Interviewer: How does the starting minibinder sit on its target, the helix-turn-helix DNA binding domain protein from Caudoviricetes?

Target: METTWTDDTPDNSTIGRTPAQIEALIDELKANPGKWAVYSEHVSRGAARQRVHSLKSSPSYADYPLIWRTKRTEPGNVHAPVQVLVCWAAE

Starting binder: NPPEDEEPPPSPIARILIRIILNNEDIAAGTKSETIRRIAEENVERAKRIYYAVVDIREALRRAQ

In silico complex, binder last:
Amino acid sequence: METTWTDDTPDNSTIGRTPAQIEALIDELKANPGKWAVYSEHVSRGAARQRVHSLKSSPSYADYPLIWRTKRTEPGNVHAPVQVLVCWAAE
Amino acid sequence: NPPEDEEPPPSPIARILIRIILNNEDIAAGTKSETIRRIAEENVERAKRIYYAVVDIREALRRAQ
Repeated sequence: METTWTDDTPDNSTIGRTPAQIEALIDELKANPGKWAVYSEHVSRGAARQRVHSLKSSPSYADYPLIWRTKRTEPGNVHAPVQVLVCWAAE
Repeated sequence: NPPEDEEPPPSPIARILIRIILNNEDIAAGTKSETIRRIAEENVERAKRIYYAVVDIREALRRAQ
């Protein structure tokens, strides 16, 4: 799986991940601390926040120094998809 | 300041659709069965289409007075 980096542009294919995809993502995040990757995209902020809650509790991610954020893909459009973003915390 | 304050609460139908989407995304990622994975992915796509239709209908009704 390929990690897509963004400041402004949503990723179109980050929903759901196998264990192999998780490992690849962790390797890329660790190699690029402080850089934000698009993890997934959701129909609403509520859906994105539910996903972040689950991700923070997941054994697959809980032991890594990850920061999670949500970002609406079109500011000012409350119906726009919302991205879940992740980065490896910079020192 | 906080644009997220403008998101209206989801209707009961929208809430159910969001749950269906999230659950099926997890099924698709966790299953070893190709058949189950395809069904779960199709369910995500169907539920998304219905979700946006619900949003569109609510917006149209709101504007029709």

Designer: The structures and outcomes here all come from computation, not measurement. The binder's first helix lies against the target's Ala47 and Gln50, with Glu25 and Asp26 forming salt bridges to target Arg51. Its second helix covers the target's Val43 and His79, while Glu7, in a binder loop, pairs with target Arg72.

Interviewer: What does Ile18Glu + Leu22Phe do?

Designer: It ranks better and becomes the template. In the first helix, Glu18 trades packing on target Ala47 for a hydrogen bond to target Ser44. Phe22 spreads across the target's Gln50, Arg51 and Ser54, where leucine packed only on Gln50. The binder shifts, bringing its Ala28, Glu41 and Val44 onto target Ile15. Either mutation could be responsible.

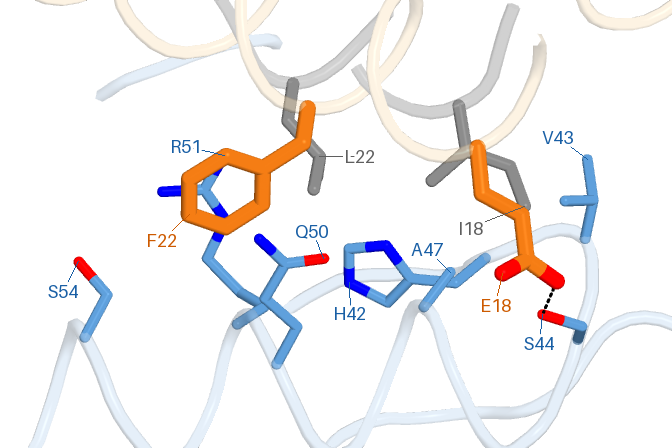
Ile18Glu + Leu22Phe near target Ser44, Gln50 and Arg51, with old side chains gray, new ones orange and target residues blue. Here and below, any dashes link polar atoms that lie close in one sampled model; only those that persist from model to model count as bonds in the text.

Interviewer: And Phe22Leu + Val44Ser?

Designer: That mutant is far inferior by the score. Leu22 reaches target Ala47 and Gln50 but loses Arg51 and Ser54. In the second helix, the small, polar serine lets go of target Ile15, as do several other binder residues. Two packing patches shrink together.

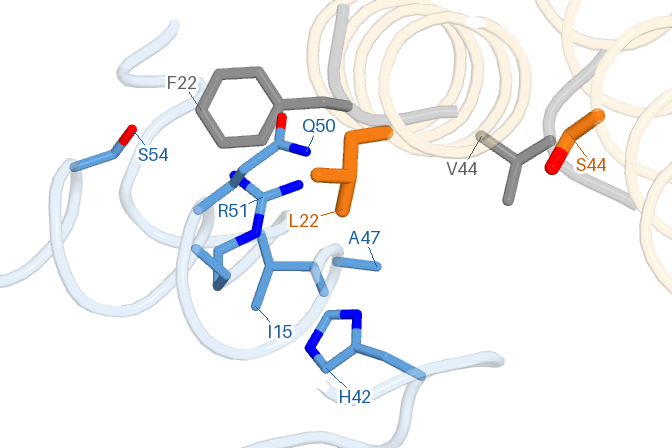
Phe22Leu + Val44Ser with target Ile15, Gln50, Arg51 and Ser54.

Interviewer: What about Val44Ser + Tyr51His?

Designer: It ranks much worse, with no reliable placement on the target. The template's Val44 rests on target Ile15 and its Tyr51 on target Val43. Both replacements are smaller and probably cover those nonpolar side chains poorly.

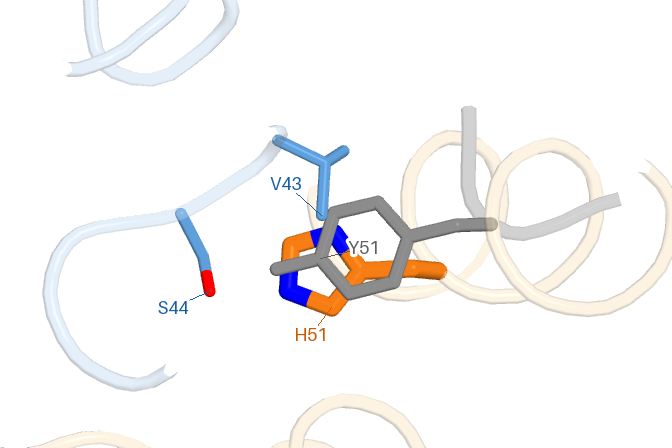
Tyr51His beside target Val43 and Ser44.

Interviewer: How does Phe22Gln + Asn23Thr fare?

Designer: Predicted binding is far weaker, and the pose is uncertain. Binder Asn23 has no lasting target contact, so I suspect the loss of Phe22, whose broad ring a flexible amide cannot mimic.

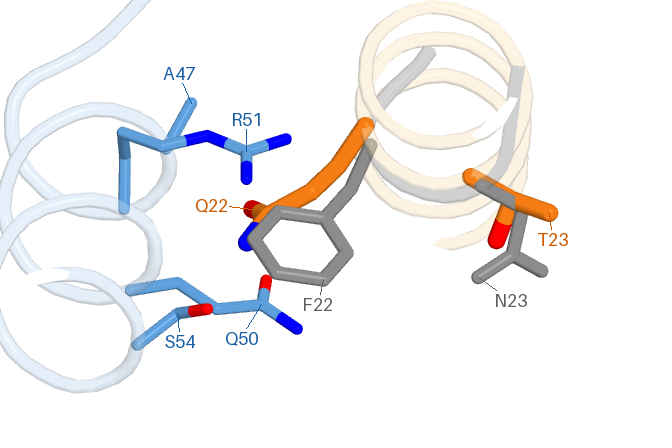
Phe22Gln + Asn23Thr laid onto the template's pose, near target Gln50, Arg51 and Ser54.

Interviewer: What happens with Ala29Leu + Val44Leu?

Designer: The ranking drops sharply. Leu29, in the first helix, presses on target Gly16, which alanine only grazed, and Leu44 still meets target Ile15. The binder shifts, perhaps to accommodate the bulk, but the contacts alone don't explain the drop.

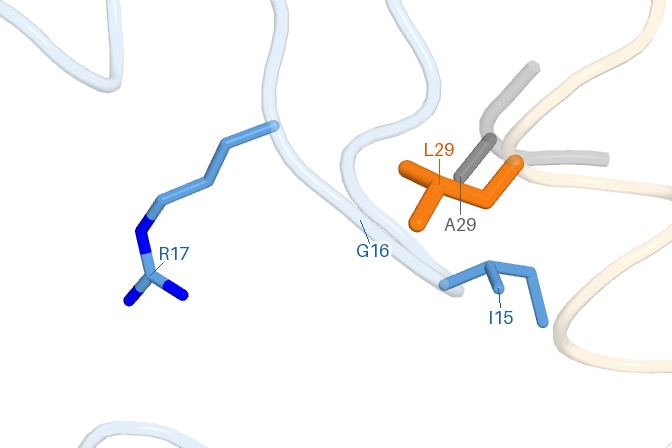
Ala29Leu beside target Ile15, Gly16 and Arg17.

Interviewer: And Ala29Ser + Tyr51Leu?

Designer: It is much inferior by the score, with no dependable pose. Serine puts a hydroxyl near target Ile15, and leucine removes the ring lying on target Val43. The ring may matter more, since alanine's contact is so light.

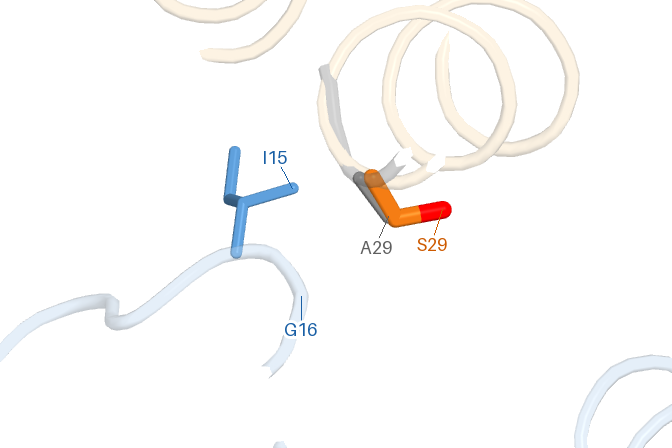
Ala29Ser laid onto the template's pose, near target Ile15 and Gly16.

Interviewer: What comes of Glu18Ser + Lys48Arg?

Designer: This mutant ranks far worse and has no clear pose. Serine may be too short for Glu18's hydrogen bond to target Ser44. Arginine keeps the charge of the second helix's Lys48, but its broader tip may fit differently against target Val43.

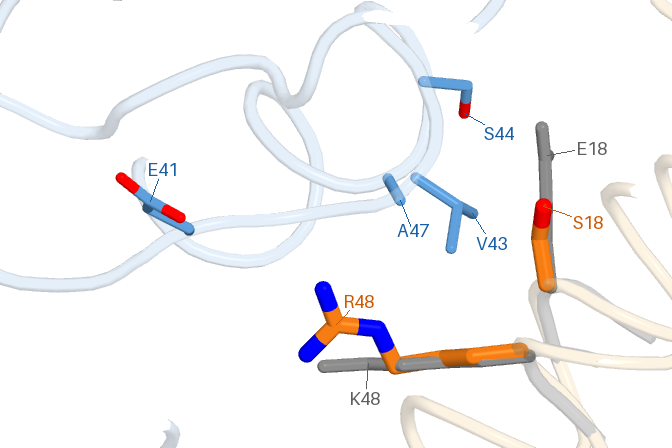
Glu18Ser + Lys48Arg laid onto the template's pose, near target Val43 and Ser44.

Interviewer: How about Tyr52Asn + Asp56His?

Designer: It is predicted to bind more weakly. Tyr52, in the second helix, covers the target's Val43 and His79, whereas asparagine just brushes Val43. His56 loses aspartate's hydrogen bond to His79, and the binder shifts. Both changes plausibly loosen this end of the interface.

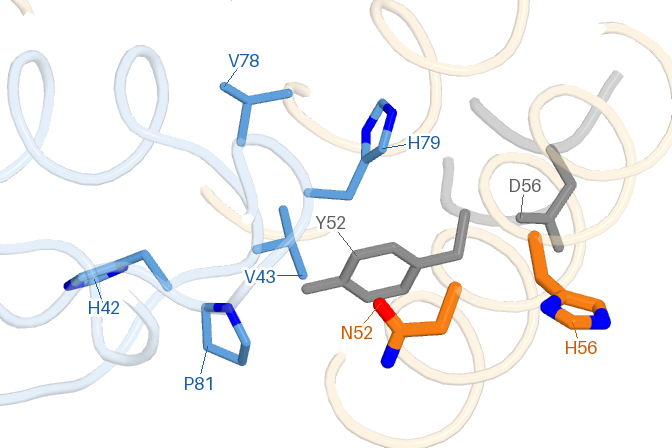
Tyr52Asn + Asp56His with target Val43, Val78 and His79.

Interviewer: What does Asp26Asn + Lys32Thr give?

Designer: A design superior by the score, and our new template. Asn26 replaces a salt bridge to target Arg51 with a hydrogen bond, so a charge here seems dispensable. Binder loop position 32 has no steady contact either way. Tyr51 gains packing on target Ser44, while Phe22 loses a backbone hydrogen bond to target Arg51. These exchanges don't clearly explain the gain.

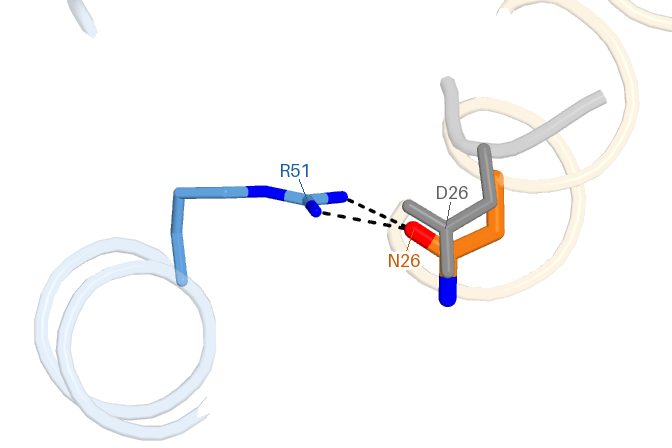
Asp26Asn beside target Arg51.

Interviewer: And Glu41Leu + Tyr52Phe?

Designer: It ranks about level, so the template stays. Leu41 packs on target Ile15 as glutamate does, and Phe52 keeps tyrosine's contacts with target Val43 and His79. Neither the charge nor the hydroxyl appears essential.

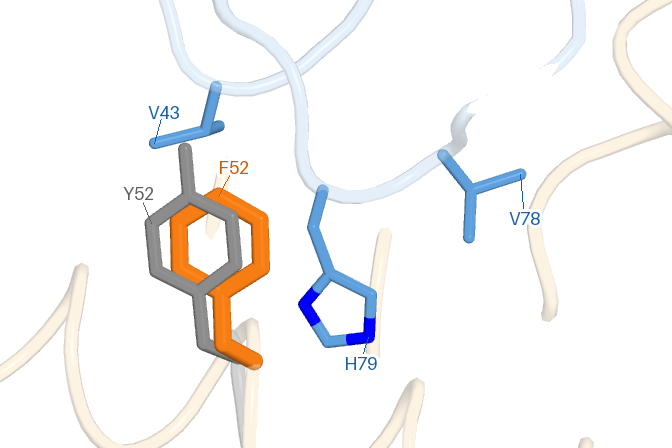
Tyr52Phe with target Val43, Val78 and His79.

Interviewer: What about Glu4Lys + Tyr52Leu?

Designer: This mutant is predicted to bind more tightly and takes over as the template. Leu52 keeps target Val43 but gives up His79, so nonpolar packing without a ring seems sufficient. Glu18 gains target Ala47, and binder Ile21 leaves Val43. Loop position 4 reverses charge without holding the target before or after. The source of the gain is unclear.

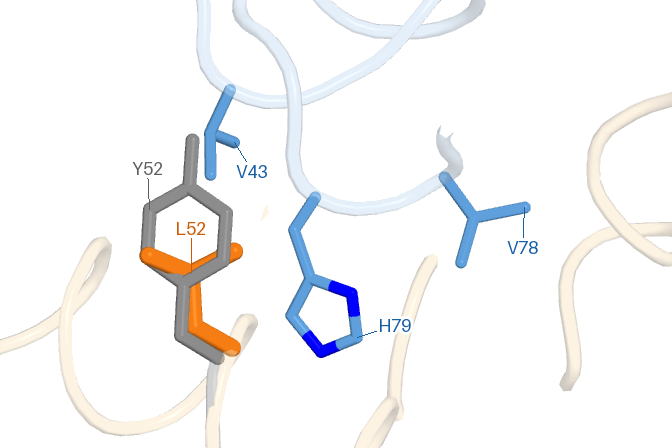
Tyr52Leu with target Val43, Val78 and His79.

Interviewer: How does Tyr51Arg + Leu52Tyr do?

Designer: It ranks much worse, without a trustworthy pose. Both positions pack on target Val43. Earlier templates carry Tyr52, so suspicion falls on the arginine, which puts a flexible, charged chain where a ring covered the target's Val43 and Ser44.

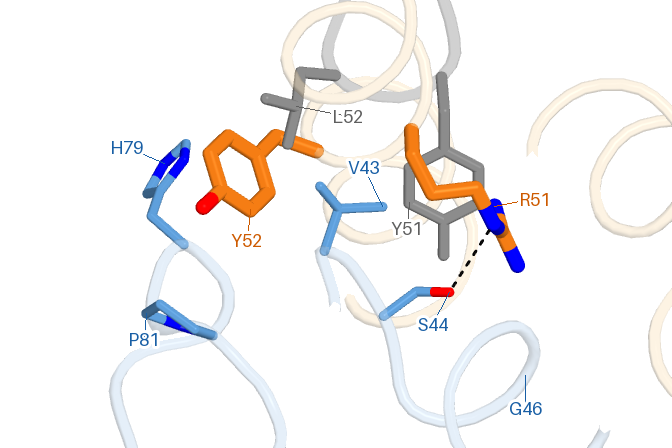
Tyr51Arg + Leu52Tyr near target Val43, Ser44 and His79.

Interviewer: And Phe22Val + Val55Tyr?

Designer: The model expects far weaker binding and leaves the placement unresolved. Valine is probably too short to span Phe22's patch, while tyrosine may crowd the target's Val78 and His79, where the second helix's Val55 sits.

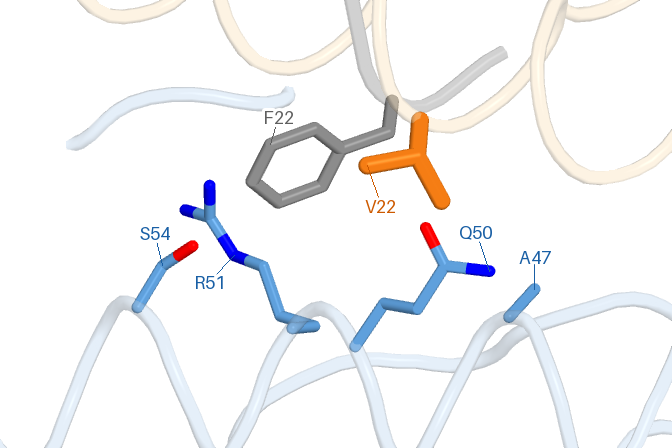
Phe22Val with target Gln50, Arg51 and Ser54.

Interviewer: What happens with Glu18Ile + Phe22Asn?

Designer: It is far inferior by the score, and no pose is convincing. Isoleucine's side chain cannot hydrogen-bond to target Ser44, and asparagine offers little surface to the target helix beneath Phe22.

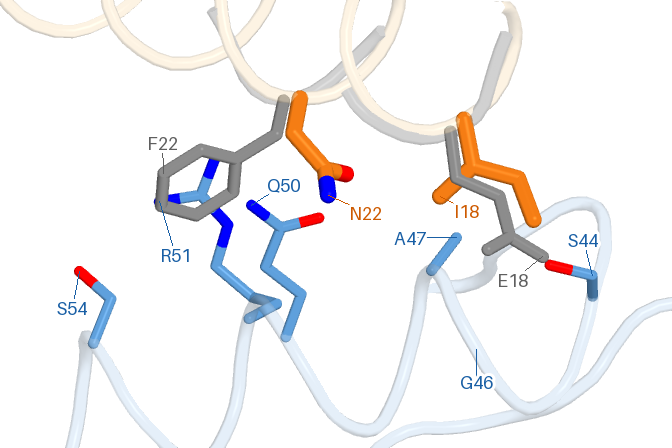
Glu18Ile + Phe22Asn laid onto the template's pose, near target Ser44, Gln50 and Arg51.

Interviewer: And Glu18His + Phe22Asn?

Designer: That also ranks far worse, with an uncertain pose. Histidine can form hydrogen bonds, but may not match glutamate's fit against target Ser44, Gly46 and Ala47. The shared Asn22 could also account for both results.

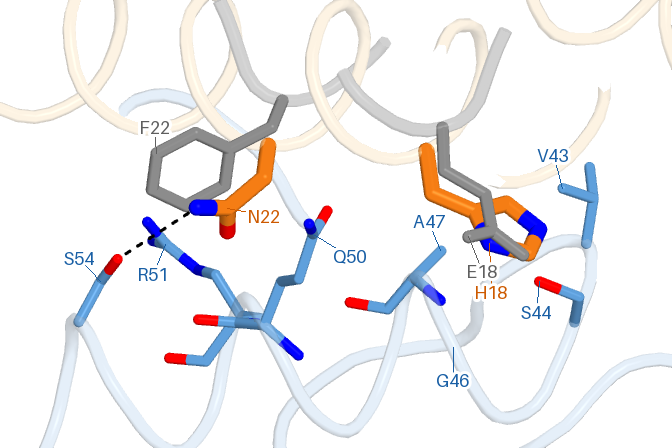
Glu18His + Phe22Asn near target Ser44, Ala47 and Gln50.

Interviewer: What of Glu18Ile + Phe22Leu?

Designer: Predicted binding is much weaker, with no settled pose. Restoring the starting residues removes both the glutamate that bonds to target Ser44 and the ring that reaches target Ser54. That supports the pair's importance without separating their roles.

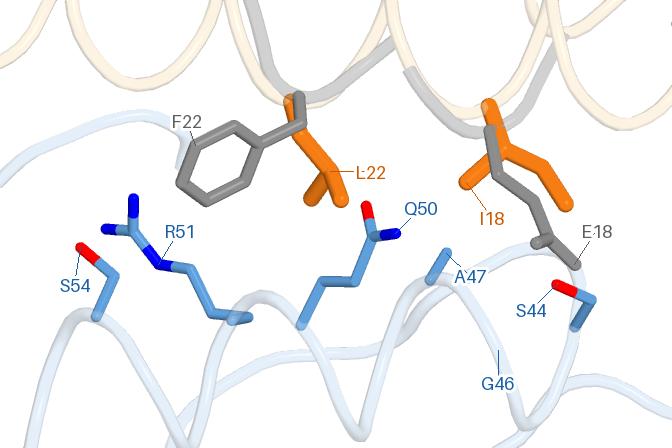
Glu18Ile + Phe22Leu near target Ser44, Gln50, Arg51 and Ser54.

Interviewer: Which design comes out best overall?

Designer: The one carrying Glu4Lys + Ile18Glu + Leu22Phe + Asp26Asn + Lys32Thr + Tyr52Leu. It ranks far better than the start, and its interface is predicted with confidence.

Final binder: NPPKDEEPPPSPIARILERIIFNNENIAAGTTSETIRRIAEENVERAKRIYLAVVDIREALRRAQ

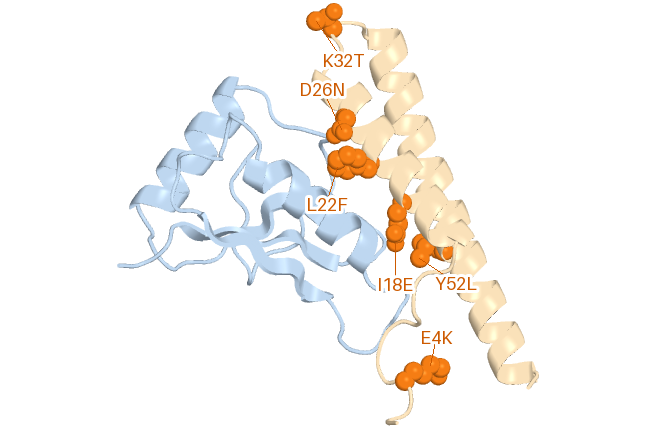
The final complex, with the target pale blue, the binder pale orange and side chains that differ from the start as orange spheres.

Interviewer: So what does this target want from a binder?

Designer: Mutations come in pairs, so individual preferences are inferences. On the binder's first helix, the predictions favor an aromatic Phe22 across the target's Gln50, Arg51 and Ser54, with Glu18 hydrogen-bonding to target Ser44. Target Arg51 takes a salt bridge from Glu25 and a hydrogen bond from neutral Asn26, while target Arg72 pairs with binder Glu7.

They also favor covering two nonpolar spots. Target Ile15 is met by the binder's compact Ala28 and Val44, plus glutamate or leucine at 41. Target Val43 is met by Lys48, the Tyr51 ring and leucine or an aromatic at 52. Nearby, binder Val55 packs on target Val78 and His79, and Asp56 hydrogen-bonds to His79.

The predictions argue against smaller or polar replacements for Phe22, giving up Glu18 or Tyr51, small polar residues at 44 or 52, and extra bulk at 29, 44 or 55.